The target was a DNA primase/polymerase bifunctional N-terminal domain-containing protein from Thermogemmatispora, possibly a single domain of it: MATYLERHVAIDRSRLLDYALSYARHGWRVVPLYERLPDGRCACERPSCSVPHPRVPTLACATTDEEEIRRWWRLAPRAGIGVVITGRDGSETLLPIPGTSGP

The starting binder was a nanobody, numbered here sequentially along its chain: QVQLVESGGGLVQAGGSLRLSCAASRYTSSIDAMAWFRRAPGKEREFVAAINWLDGETYYADSVKGRFTISRDHAKNTVSLQMNSLRPEDTAVYYCAIVKSISTGEAIVQFYYWGQGTRVTVSA

This is the structural model for those sequences.
């Protein structure tokens, strides 16, 4: 169970860009995620989508660059937020921020 | 075991064009995406372009948008990078990569399978 990323603080999904910028200012590389739509489907609209997944083809796109982050959330204001951690072996792990990808 | 073979690098004058190609062989798993990265002298490897394998969606680094075009031949497991309006700062070793994503429930882990690289030199 991921202790830090499962904080109990409620996410206000009207402020997703502000959260993403705050994470980036703390040095966390972020990516936008496909969110859950109100009807429960994934915003990617594929029929068999089960987890929040990235809107970018590779996690190497994860960034702290505020201009890019503003562009992402301008294009998809309801996108969830993921943080990317690079392992010693060069692999990258996407950790979705709980509550940012919808109910 | 997977093998990636890049080709198409070389020496070109500024303003010129090159087309890089990368073929994946011995890869028995599905491909999630293929990507191009580059490493300039004295710098860290940086992302250049990527393409989602099934639907063909593309993504580009800001420094190459409008000048570079990534494309794929799905049937041959081949990705290409058309590089136009080349500048001296595009000089680098260009690496092809297969991107494989694995879901672990609440997380996604990406692994990269790298090619050997092909050298691009852009002279002023």

At the site, the binder's CDR3 lay along a target strand, with backbone hydrogen bonds from Ile108 to target Leu94 and from Gln110 to target Glu92. Binder Gln110 and Tyr112 both hydrogen-bonded to target Thr58. Nearby, CDR2 covered the target's loop residue Pro57, while framework Phe37 and Phe47 met its helical Ala60 and Cys61. All structures and binding outcomes here were computed, and none was checked by experiment.

## Design 1

Gln110Pro with Tyr112Leu ranked far lower than the starting nanobody, which remained the current lead. The variant could not be placed reliably, so its contacts were unknown. Proline lacks a backbone NH, and neither new side chain can hydrogen-bond, so the links to target Thr58 and Glu92 probably suffered.

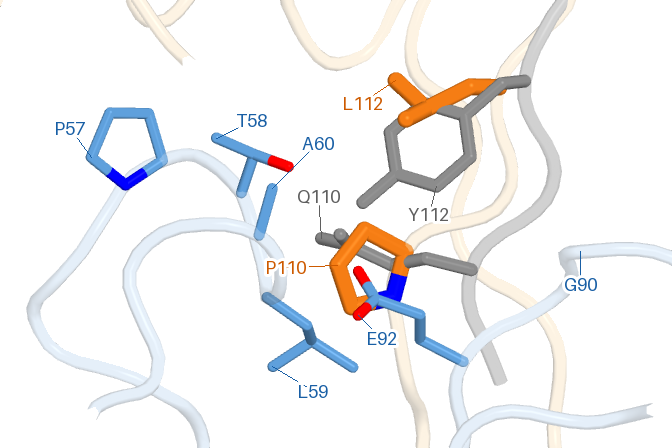
Gln110Pro and Tyr112Leu are overlaid on the earlier pose near target Thr58 and Glu92, with old side chains gray, new ones orange and target residues blue. Here and below, any dashes link polar atoms that lie close in one sampled model; some don't hold up in repeat predictions, and the text doesn't count them.

## Design 2

Ala33Phe, Ser103Phe, Ala107Leu and Gln110His were predicted to be severely damaging together. No dependable pose emerged. Three small residues at the margins of the interface had become bulky, and histidine may have been unable to reproduce glutamine's hydrogen bonds to target Thr58 and the Leu59 backbone.

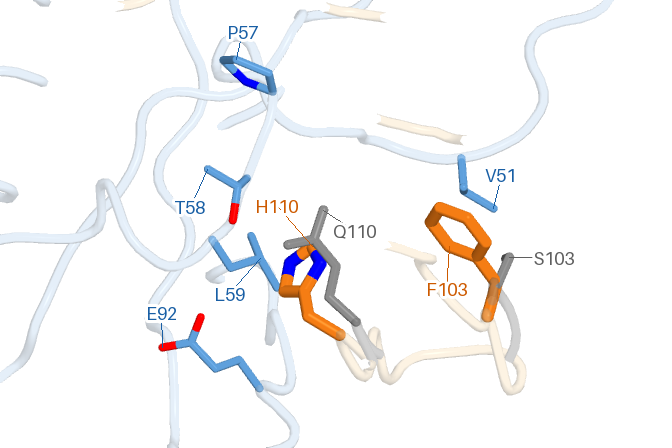
Gln110His and Ser103Phe are overlaid on the earlier pose near target Val51, Thr58 and Leu59.

## Design 3

Glu57Gln, Ile108Val, Val109Asn and Gln110Met gave a much poorer predicted binder. Its position on the target was uncertain. In the current lead, Ile108 rested against target His53 and Leu94, and Val109 against target Thr93. Shorter or more polar replacements may have weakened that packing, while methionine lacked the amide of binder Gln110.

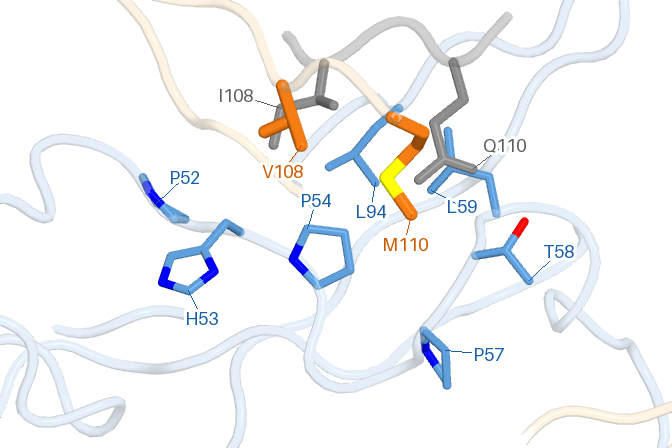
Ile108Val and Gln110Met appear with target His53, Thr58, Leu59 and Leu94.

## Design 4

Asn52Gly, Thr58Pro, Ala107Val and Ile108Leu ranked far higher, and this design became the current lead. Leu108 kept isoleucine's contacts with target His53 and Leu94, including the backbone bond, and also reached target Pro54. Leucine's different branching may have suited this largely nonpolar patch. Binder positions 52 and 107 still only grazed the target and position 58 made no lasting contact, so the contacts explained little of so large a gain.

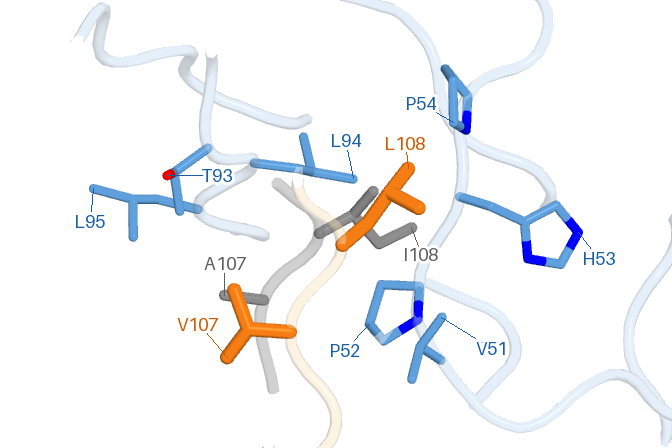
Ile108Leu and Ala107Val are shown beside target Val51, His53, Pro54 and Leu94.

## Design 5

Asp32Glu, Glu106Gly and Phe111His were predicted to stabilize the complex and were carried forward. Where aspartate had made no steady contact, the longer Glu32 formed a salt bridge with target Arg46. Gly106 stayed peripheral, and His111 lay against target Ser91 as phenylalanine had. Binder Tyr59 also gained packing with target Trp72, while Gln110 lost its packing with target Thr58. The bridge may have helped, but was not tested alone.

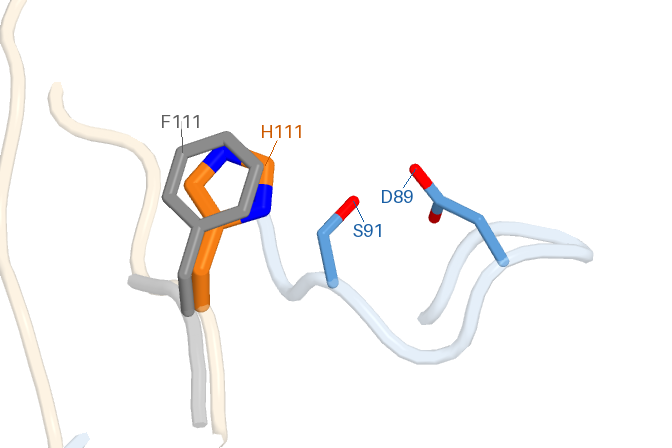
Phe111His is shown with target Asp89 and Ser91.

## Design 6

With Glu32Asp, Val99Ile, Leu108Gly and Gln110Val, the binder ranked far below the current lead. No trustworthy pose was found. Glycine removed the side chain that had covered target Val51, His53 and Leu94, and valine could not supply glutamine's hydrogen bond to target Thr58. Shortening binder Glu32 may also have cost its salt bridge.

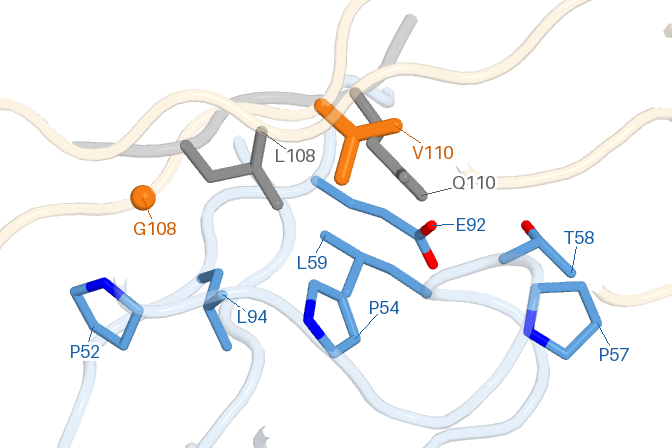
Leu108Gly and Gln110Val appear among target Pro54, Thr58, Glu92 and Leu94.

## Design 7

Ala33Trp and Ile51Val were predicted to destabilize the complex greatly. Trp33 extended alanine's contact with target Pro57 to Val56, while binder position 51 lost its faint contact. The pose shifted: despite a new salt bridge from Glu57 to target Arg71, Phe37 left target Ala60, and Tyr59 lost its hydrogen bonds to target Glu68 and Trp72. The large indole plausibly pushed the binder out of place.

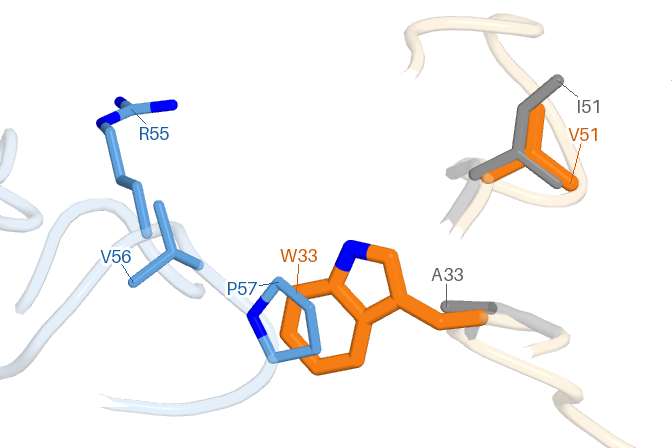
Ala33Trp and Ile51Val are shown near target Val56 and Pro57, with the old binder overlaid on the new pose.

## Design 8

Pro58Tyr, Tyr59Met, Val107Ile and Leu108Gln made a poorer predicted binder. Met59 preserved tyrosine's packing but not its hydrogen bonds to target Glu68 and Trp72. Gln108 held on to target Leu94 but lost Val51 and His53, and the other two new residues made only glancing contact. The tyrosine hydroxyl, the leucine's nonpolar surface or both may have been missed.

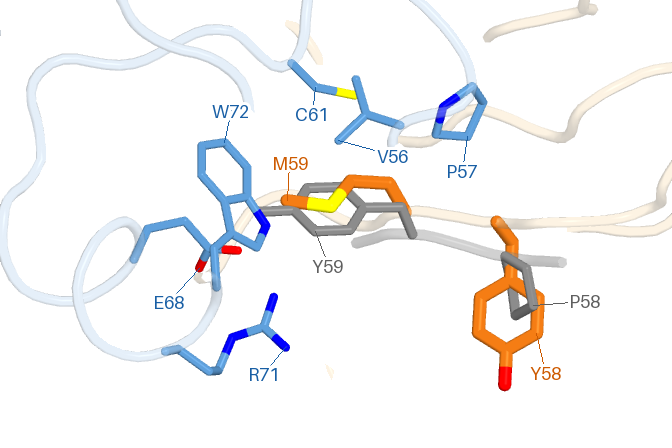
Tyr59Met and Pro58Tyr appear with target Pro57, Cys61, Glu68 and Trp72.

## Design 9

The combination of Glu32Leu, Val99Tyr, Val109Asn and Tyr112Arg ranked far lower. It had no reliable pose to inspect. Leucine could not form the salt bridge to target Arg46, and Tyr99 may have crowded target Thr58, where valine had fitted. Arginine was also unlikely to reproduce Tyr112's hydrogen bonds to target Thr58, Ala60 and Glu92.

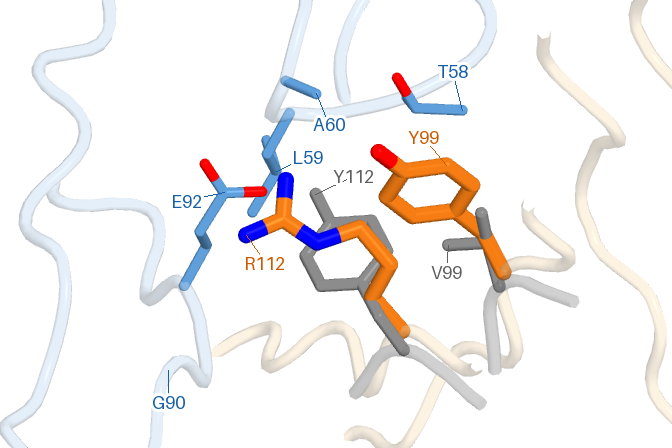
Tyr112Arg and Val99Tyr are shown beside target Thr58, Ala60 and Glu92.

## Design 10

Gly52Ser, Lys100Leu, Gly106Val and Leu108Ile were predicted to be highly damaging. Ile108 retained target His53 and Leu94 but lost Val51, and binder position 106 moved its light contact from target Val51 and Pro52 to Leu94 and Pro96. Binder Ser52 remained marginal and Leu100 made no steady contact. Elsewhere, Tyr112 lost packing with target Ala60, although Asp55 gained a salt bridge to target Arg46. These mixed shifts did not explain the size of the drop.

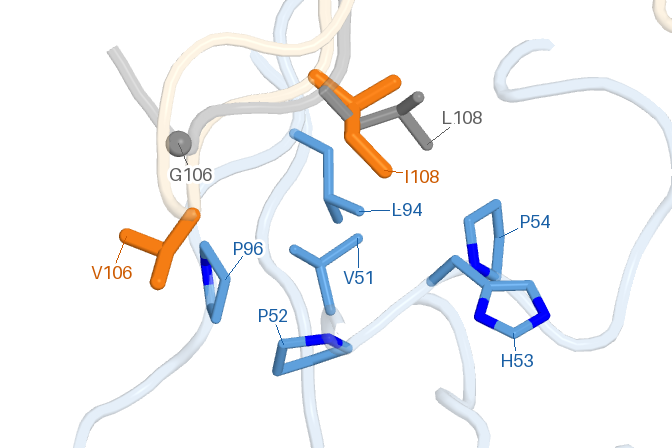
Leu108Ile and Gly106Val appear with target Val51, His53, Leu94 and Pro96.

## Design 11

Ser29Phe and Ile102Arg were predicted to be advantageous, and both entered the current lead. Neither position touched the target consistently, before or after. An effect on the shapes of CDR1 and CDR3 was possible, but the contacts offered no explanation.

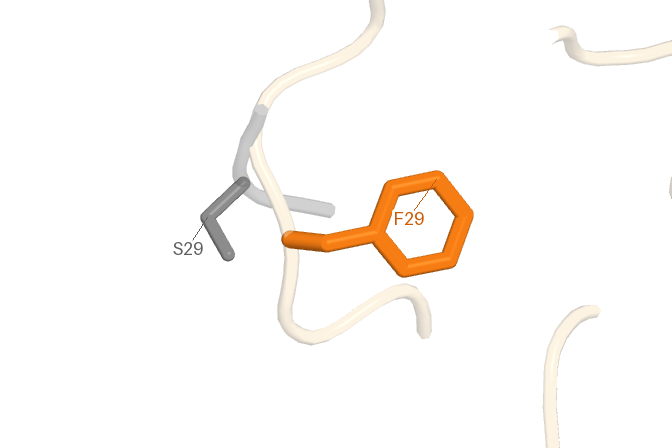
Ser29Phe is shown with no target residue close enough to draw.

## Design 12

Gly106Asp with Val109Pro ranked far below the current lead. Asp106 remained at the interface edge, while Pro109 lost valine's packing against target Thr93. The binder shifted, separating Ala50 from target Pro57 and breaking Tyr59's hydrogen bond to target Glu68. Removing a flexible glycine and adding a rigid proline may have distorted the stretch of CDR3 beside the target strand.

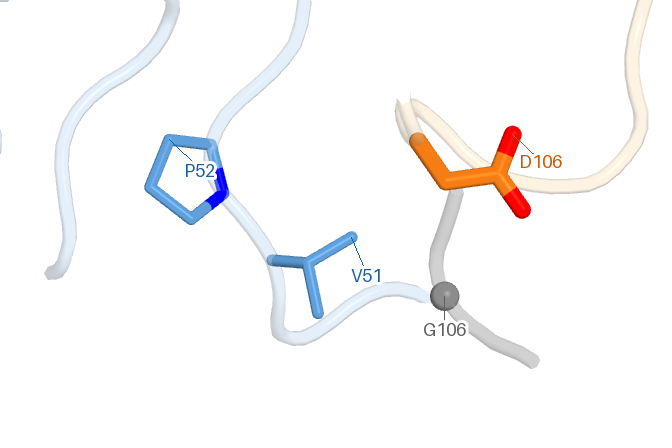
Gly106Asp is shown near target Val51 and Pro52, with the old binder overlaid on the new pose.

## Design 13

Ala50Val and Tyr112Arg produced a much poorer predicted binder. Val50 still met target Pro57, though binder Ala33 no longer packed there. Arg112 formed a salt bridge with target Glu92 but gave up tyrosine's packing and its hydrogen bonds to target Thr58 and Ala60. One charge pair seemed a poor substitute for a residue that linked several parts of the site.

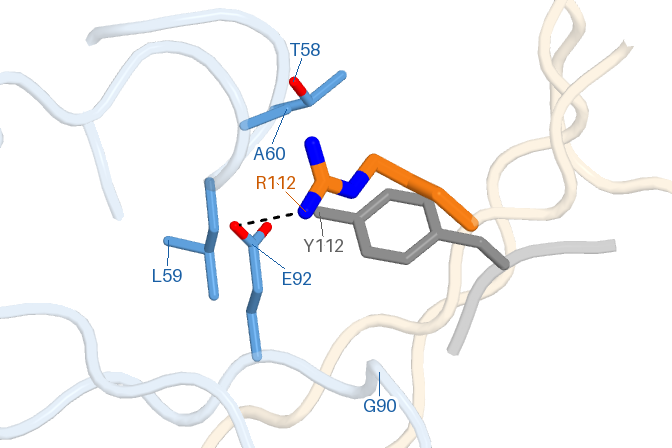
Tyr112Arg appears with target Thr58, Ala60 and Glu92.

## Design 14

Glu32Phe and Asp55Glu were predicted to destabilize the complex strongly. In the current lead, the salt bridge to target Arg46 now came from Asp55, and Glu32 only brushed target Pro57. Both replacements kept those contacts, yet binder Gln110 and Tyr112 lost their hydrogen bonds to target Thr58, and Ala33 its packing with target Pro57. The harm therefore appeared to be indirect.

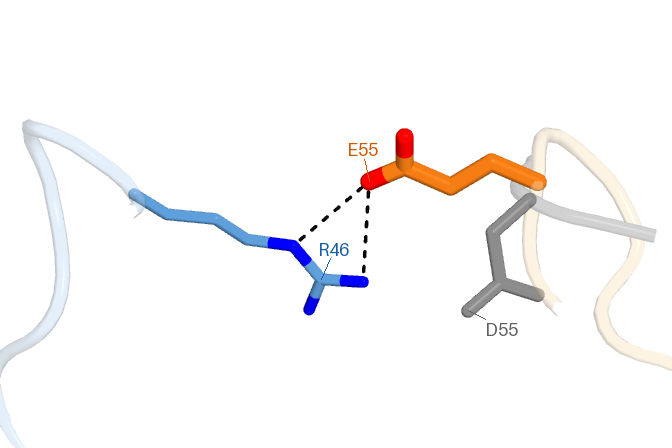
Asp55Glu is shown beside target Arg46.

## Design 15

The design carrying Gly52Thr, Tyr59Ser, Val109Leu and His111Phe ranked much lower. Ser59 kept only target Pro57, losing tyrosine's contacts with Val56, Cys61, Glu68 and Trp72. Leu109 sat more loosely on target Thr93, binder Thr52 made no steady contact, and Phe111 still met target Ser91. Loss of the tyrosine was the likeliest cause, though it was not isolated.

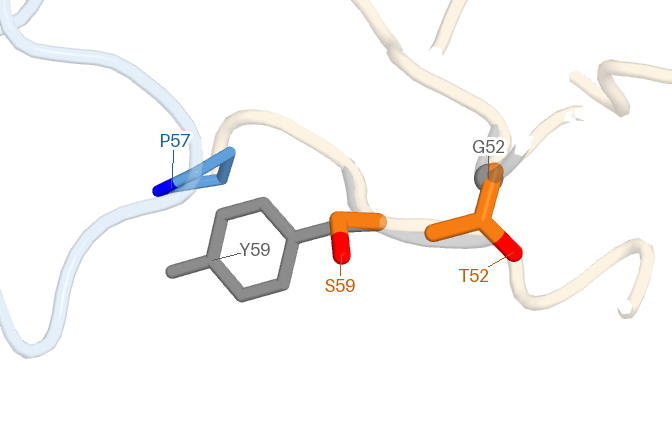
Tyr59Ser and Gly52Thr are shown near target Pro57, with the old binder overlaid on the new pose.

## Design 16

Val107Gly and Leu108Thr were predicted to be very damaging. Thr108 kept its packing and backbone bond with target Leu94 but no longer reached His53. Gly107 only grazed target Leu94, and binder Tyr112 lost packing with target Ala60. Backbone pairing apparently needed support from larger nonpolar side chains.

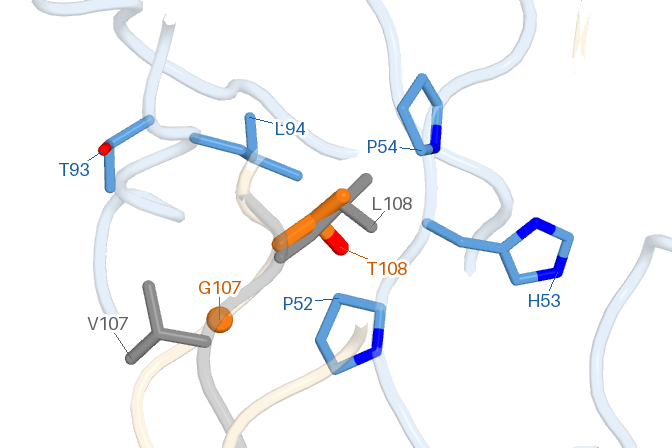
Leu108Thr and Val107Gly appear with target His53, Thr93 and Leu94.

## What the predictions favored

Design 11 was the best overall and ranked far higher than the start. It carried Ser29Phe, Asp32Glu, Asn52Gly, Thr58Pro, Ile102Arg, Glu106Gly, Ala107Val, Ile108Leu and Phe111His.

Its sequence was: QVQLVESGGGLVQAGGSLRLSCAASRYTFSIEAMAWFRRAPGKEREFVAAIGWLDGEPYYADSVKGRFTISRDHAKNTVSLQMNSLRPEDTAVYYCAIVKSRSTGGVLVQHYYWGQGTRVTVSA

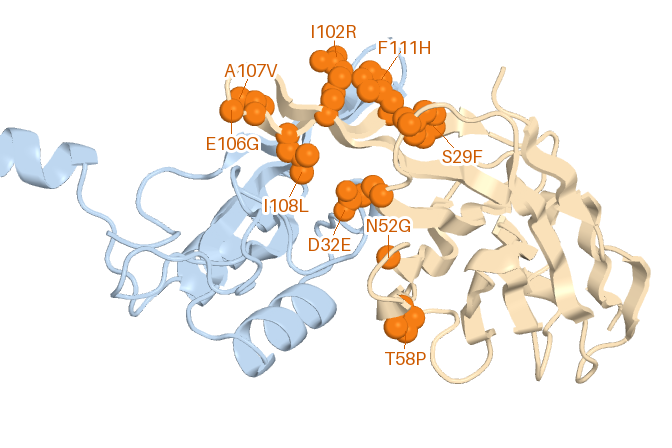
The final complex is shown with the target pale blue, the binder pale orange and side chains that differ from the start as orange spheres.

Because changes always came in groups, preferences at single positions remained inferences. In CDR3, the predictions favored backbone pairing with target Glu92 and Leu94, supported by nonpolar Leu108 against target His53 and Val109 against target Thr93. They also favored the amide of Gln110 and the hydroxyl-bearing ring of Tyr112 around target Thr58: every design that replaced either ranked far lower.

Elsewhere, they favored Tyr59, whose ring and hydroxyl spanned target Pro57, Glu68 and Trp72, and small residues at binder positions 33 and 50 beside target Pro57. The best design also kept aromatic Phe37 and Phe47 on target Ala60 and Cys61, and an acidic side chain near target Arg46. The changes to avoid were proline in the pairing stretch of CDR3, small or polar residues at binder position 108, bulk at position 33, and trading a hydrogen-bond network for a single salt bridge.